# Mutations in a minibinder against a Bacillaceae HPr family phosphocarrier protein

Target, HPr family phosphocarrier protein: MILERFTVTDKMGIHARPATKLVQTANKFTSNIYLGFGETQVNMKSITGIMTLGIAEGMNIEVMTEGEDEREAFQTLCELIEKECIGISSKAIS

Starting minibinder: SSSYEEALDELLDALQEAMFEKDVDKKRRAIEEMERLLKKISGEDKVFVEAMKDVIEELKDQINQ

Folding the sequences together gives this model.
Amino acid sequence: MILERFTVTDKMGIHARPATKLVQTANKFTSNIYLGFGETQVNMKSITGIMTLGIAEGMNIEVMTEGEDEREAFQTLCELIEKECIGISSKAIS
Amino acid sequence: SSSYEEALDELLDALQEAMFEKDVDKKRRAIEEMERLLKKISGEDKVFVEAMKDVIEELKDQINQ
């Protein structure tokens, strides 16, 4: 299991476009992939699950991968989040 | 730049409206637009298309009652 925290930087939050990119990428992997927000956790392979969280700019989220391809899934999702300016890793904030 | 990417972009705009619009008439029109746009991309990304069909059915159930 791998977990990473991000601060959302997309000015519209995690709306339909970034949510779709997350889902399409997550679906490439067999691992369980979750998006955490506060005490809530949703399946990142569910576009409506992500969108109903109402995640806005500046909010903190968690990305968690667990499975046989968890490392590859994690690396790919982190690259996507940075490339698409969805968020900044908490490790990069220091 | 492709007709797929344009149709997908419009579909995602309609999805956002269909999920969060409180006006039932606007919500219904957004759902109809989703159906139209999904047909344009139905030959690509089968997993996404099937998931989106399920979303459309759920949204229709919310307003057709």

All structures here are computed, and every effect on binding is a prediction rather than a measurement.

## Phenylalanine 48 to leucine

Mutating binder phenylalanine 48 to leucine improves predicted binding. On helix 3, Phe48 lies against target Thr20 and Gln24, whereas leucine keeps only Gln24. The smaller side chain may let this helix settle differently: binder Val55 gains target Ile47 and binder Glu58 hydrogen-bonds to target Thr48, although binder Leu15 loses Ile47. This variant becomes the template for further mutation.

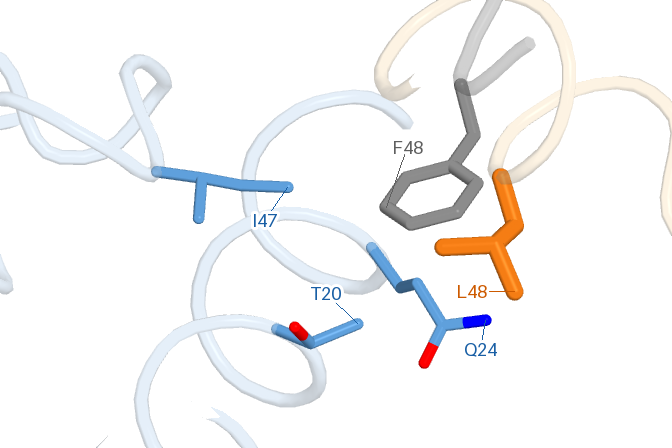
Phenylalanine 48 (old, gray) to leucine (new, orange), with target Thr20, Gln24 and Ile47 in blue. Only one of the repeated predictions is pictured each time, with dashes for its possible hydrogen bonds; a bond that most other predictions lack is treated as absent in the text.

## Aspartate 9 to histidine

Predicted affinity with aspartate 9 to histidine is severely compromised. Asp9, on helix 1, forms a salt bridge with target Arg17, which largely neutral histidine presumably cannot replace. The variant cannot be placed reliably on the target and is dropped.

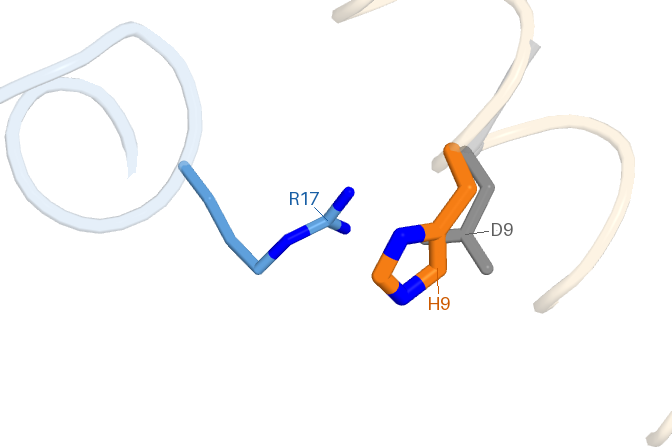
Aspartate 9 to histidine, overlaid on the template pose, with target Arg17.

## Glutamine 16 to arginine, alanine 51 to glycine, glutamate 58 to valine

Taken together, these mutations are predicted to disfavor binding strongly. They remove the hydrogen bonds from binder Gln16 to the target Ala16 backbone and from binder Glu58 to target Thr48, while glycine may loosen helix 3. No dependable complex emerges to distinguish these causes, and the template stands.

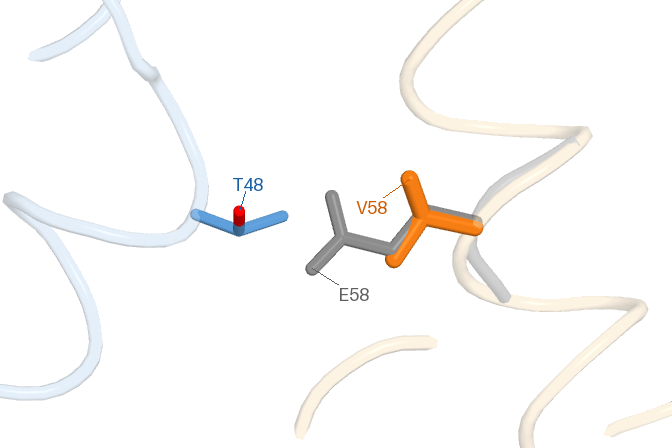
Glutamate 58 to valine, overlaid on the template pose, with target Thr48.

## Methionine 19 to glutamine

Given methionine 19 to glutamine, the variant is expected to fall far short of the template in binding. Met19, on helix 1, rests against target Thr48 and Met51. Glutamine is similar in length but polar, suggesting a need for hydrophobicity here, though the variant's placement is uncertain. Methionine stays.

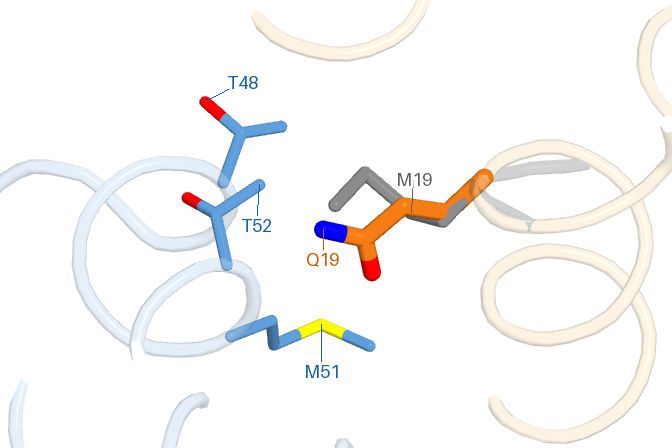
Methionine 19 to glutamine, overlaid on the template pose, with target Thr48, Met51 and Thr52.

## Leucine 12 to valine, glutamate 58 to histidine

With this pair, predicted binding holds. Valine preserves the helix 1 contacts of Leu12 with target Ala16, Arg17 and Thr20. His58 still meets target Thr48 but lacks the hydrogen bond, which therefore seems dispensable in this combination. Neither mutation is adopted.

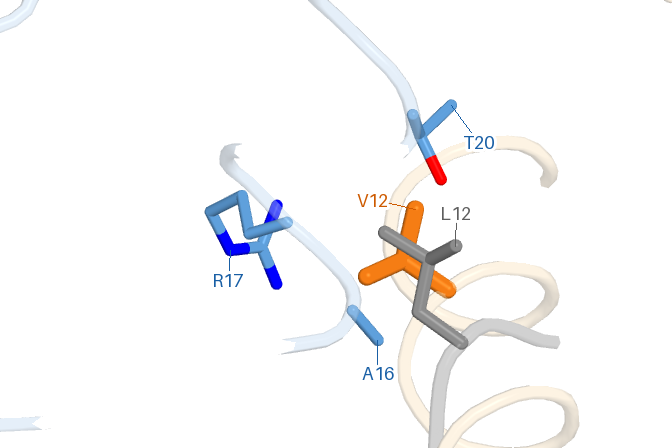
Leucine 12 to valine, with target Ala16, Arg17 and Thr20.

## Leucine 15 to tryptophan

Computed affinity for leucine 15 to tryptophan is sharply reduced. Leu15 sits on helix 1 against target Met51, where a bulky indole probably has too little room. No trustworthy bound arrangement is available to confirm this, and leucine is retained.

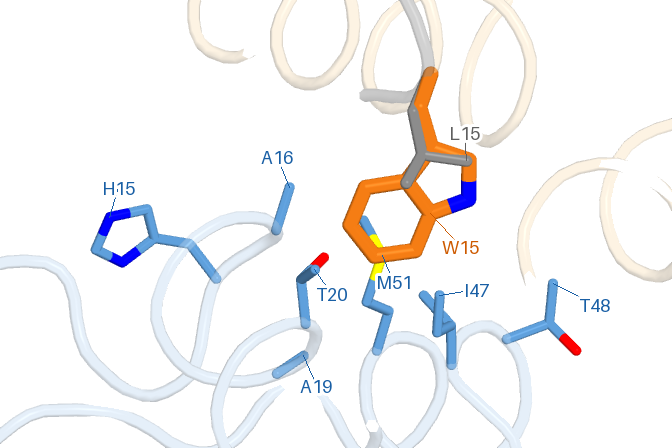
Leucine 15 to tryptophan, overlaid on the template pose, with target residues including Ala16, Ile47 and Met51.

## Methionine 19 to asparagine, valine 55 to threonine, glutamate 58 to leucine

As a group, these mutations appear to disfavor modeled binding. Asn19 keeps target Met51 but loses Thr48, Thr55 only grazes target Ile47 and Thr48, and Leu58 trades a hydrogen bond for a marginal contact. All three loosen the hold on target Thr48, a plausible shared cause. The template is unchanged.

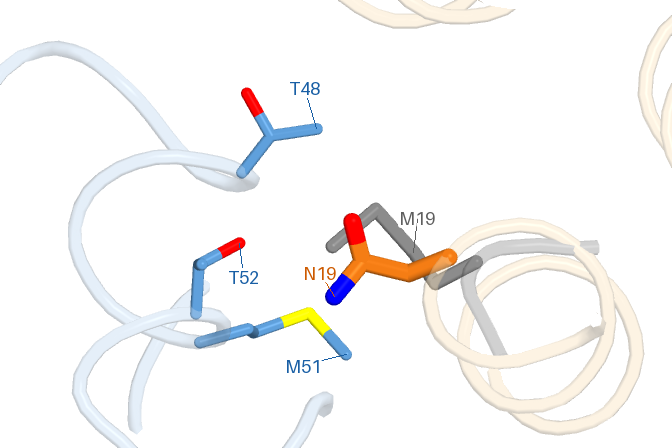
Methionine 19 to asparagine, with target Thr48, Met51 and Thr52.

## Phenylalanine 20 to methionine, glutamate 58 to isoleucine

Given both mutations, the variant is expected to bind much more weakly than the template. Binder Phe20 had contacted target Met51, and binder Glu58 target Thr48. The new contacts cannot be assigned with confidence, leaving the loss unexplained, and the pair is discarded.

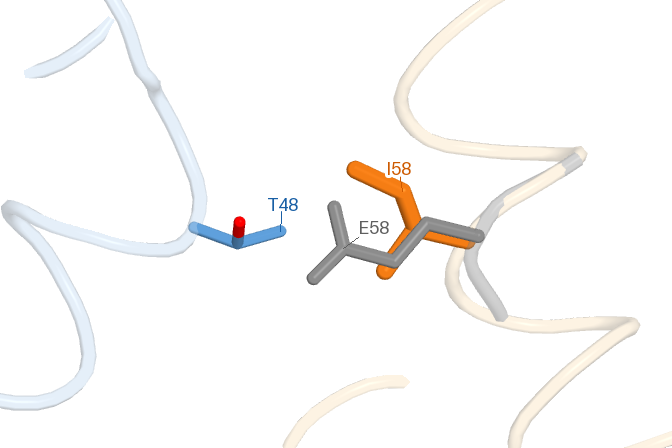
Glutamate 58 to isoleucine, overlaid on the template pose, with target Thr48.

## Methionine 19 to glycine, glutamate 58 to lysine

Predicted binding worsens greatly with these mutations. Glycine removes the side chain covering target Thr48 and Met51, and lysine reverses a charge beside Thr48. Either could contribute, but the binding mode is unresolved. The template is kept.

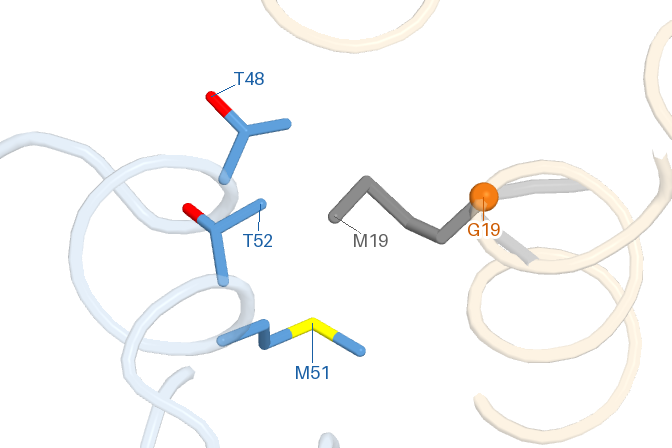
Methionine 19 to glycine, overlaid on the template pose, with target Thr48, Met51 and Thr52.

## Leucine 12 to lysine, phenylalanine 20 to tryptophan

Predicted affinity for this pair is compromised. Lysine brings positive charge near target Arg17, and tryptophan adds bulk beside target Met51. Repulsion or crowding is possible, although the variant has no well-defined placement. It is not carried forward.

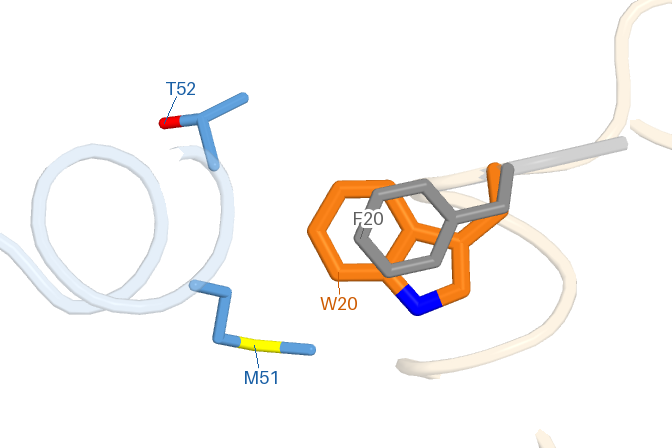
Phenylalanine 20 to tryptophan, overlaid on the template pose, with target Met51 and Thr52.

## Serine 3 to glutamate, alanine 51 to isoleucine

Taken together, these mutations appear to favor computed binding. Binder Ala51 only brushes target Ile47, whereas isoleucine extends from helix 3 to target Val23 and Gln24. Binder Leu15 regains target Ile47 as binder Met52 loses it. Position 3 makes no lasting contact, so the added packing is the likelier cause, though it is not tested alone. Both enter the template.

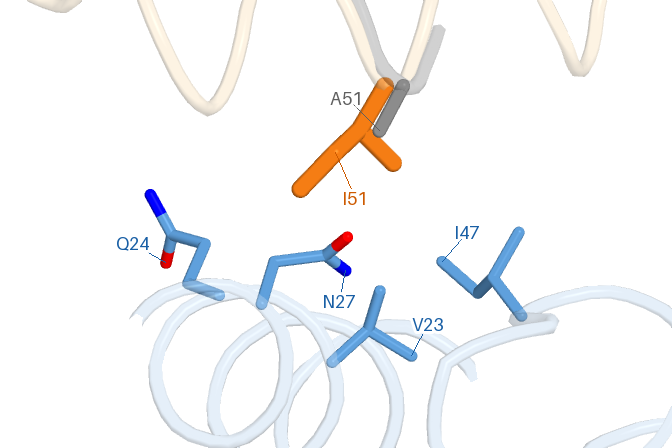
Alanine 51 to isoleucine, with target Val23, Gln24, Asn27 and Ile47.

## Glutamate 10 to lysine, isoleucine 31 to valine, valine 55 to alanine

Given these mutations, the variant is expected to surpass the template in binding. Positions 10 and 31, on helices 1 and 2, have no steady target partner. Val55 lay against target Ile47, while alanine only skims Ile47 and Thr48. Binder Ile51 now reaches target Ile47, and binder Leu12 loses target Ala16. Helix 3 may sit more snugly, but the individual effects are unknown. All three are kept.

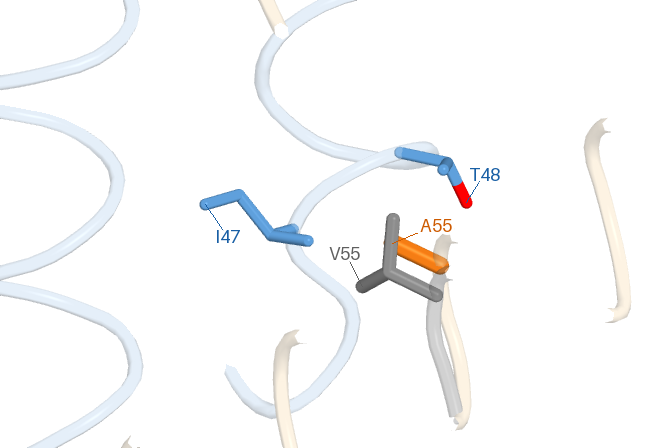
Valine 55 to alanine, with target Ile47 and Thr48.

## Phenylalanine 20 to glutamate, valine 47 to isoleucine

With this pair, predicted binding improves. Glu20 gives up the phenylalanine's contact with target Met51. Binder Ile47, on helix 3, lightly touches target Lys28 as well as Gln24 and Asn27, which valine already approached. These contacts do not readily explain the gain. The variant becomes the template.

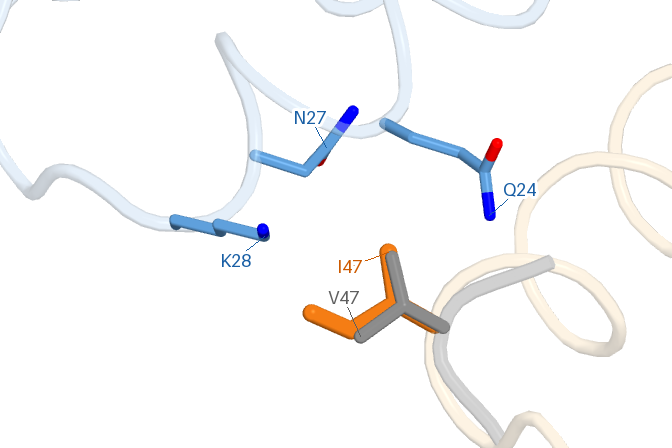
Binder valine 47 to isoleucine, with target Gln24, Asn27 and Lys28.

## Methionine 19 to asparagine, isoleucine 47 to valine, leucine 48 to tyrosine

Modeled affinity for this combination is severely compromised. Asn19 again loses target Thr48, Val47 skims only target Gln24, and Tyr48 reaches target Thr20 as phenylalanine did. Target Arg17 loses a backbone hydrogen bond with binder Asp9 and a salt bridge with binder Asp13. The pattern echoes earlier results at positions 19 and 48 without isolating either, and the template stands.

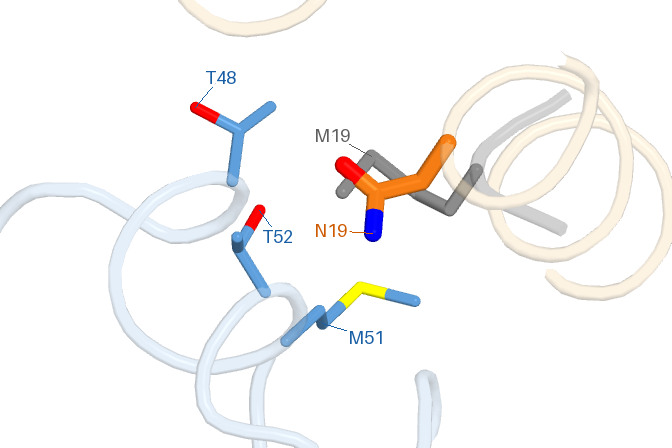
Methionine 19 to asparagine, with target Thr48, Met51 and Thr52.

## Alanine 7 to threonine, serine 42 to glutamate

Taken together, these mutations are predicted to be roughly binding-neutral. Neither position, on helices 1 and 2 respectively, engages the target consistently before or after. The backbone hydrogen bond between binder Asp9 and target Arg17 disappears at little apparent cost. The pair is not adopted.

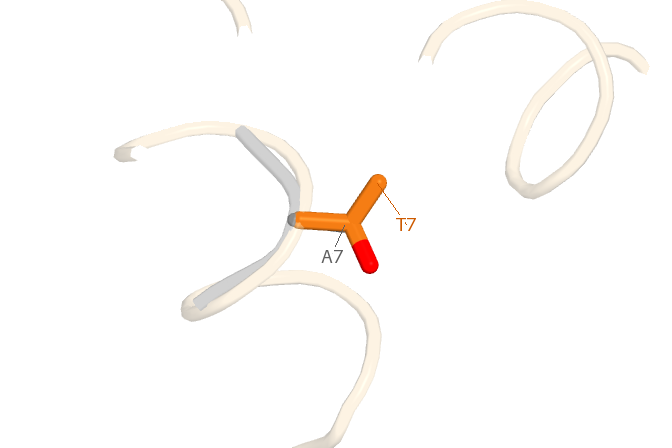
Alanine 7 to threonine, with no target residue near enough to draw.

## Glutamine 16 to isoleucine

Given glutamine 16 to isoleucine, the variant is expected to fall short of the template in binding. Isoleucine cannot reproduce the side-chain hydrogen bond to the target Ala16 backbone and meets target Met51 instead. Helix 1 seems to shift: target Arg17 loses binder Asp13 and gains binder Glu5 and Leu8, while binder Leu12 exchanges target Thr20 for Ala16. Glutamine is retained.

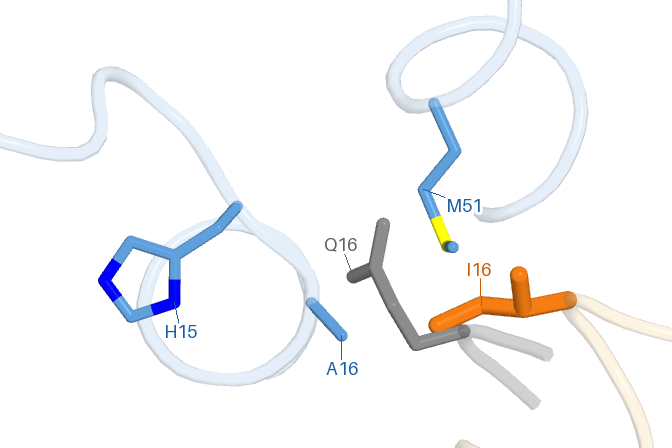
Glutamine 16 to isoleucine, with target His15, Ala16 and Met51.

## Final design and target preferences

The best design is the template established by phenylalanine 20 to glutamate and valine 47 to isoleucine, which also carries Glu3, Lys10, Val31, Leu48, Ile51 and Ala55. Its interface is modeled with confidence, and its predicted binding is far better than that of the starting minibinder.

Final sequence: SSEYEEALDKLLDALQEAMEEKDVDKKRRAVEEMERLLKKISGEDKILVEIMKDAIEELKDQINQ

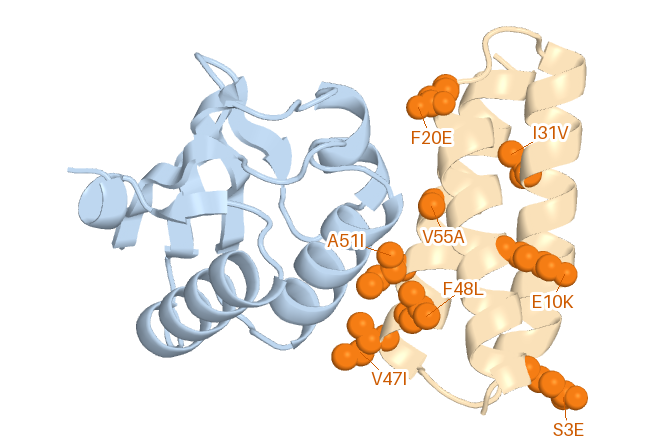
The final complex, with the target pale blue, the binder pale orange and side chains differing from the start as orange spheres.

On binder helix 1, the predictions favor acidic Asp9, accompanied by Asp13, against target Arg17, with leucine or valine at position 12 beside target Arg17 and Thr20. They favor a hydrogen-bond donor, Gln16, at the target Ala16 backbone, and medium-sized hydrophobic residues, Leu15 and Met19, over target Ile47, Thr48 and Met51.

On helix 3, they favor leucine over phenylalanine at position 48, against target Gln24, which also hydrogen-bonds to binder loop residue Asp45. Binder Ile51 spans target Val23, Gln24 and Ile47, with small Ala55 a turn away, although each arrived with other mutations. Binder Glu58 hydrogen-bonds to target Thr48, but histidine appears tolerated.

The predictions argue against losing the charge at binder position 9, placing tryptophan at 15, replacing the donor at 16 with a nonpolar side chain, or putting a polar residue at 19.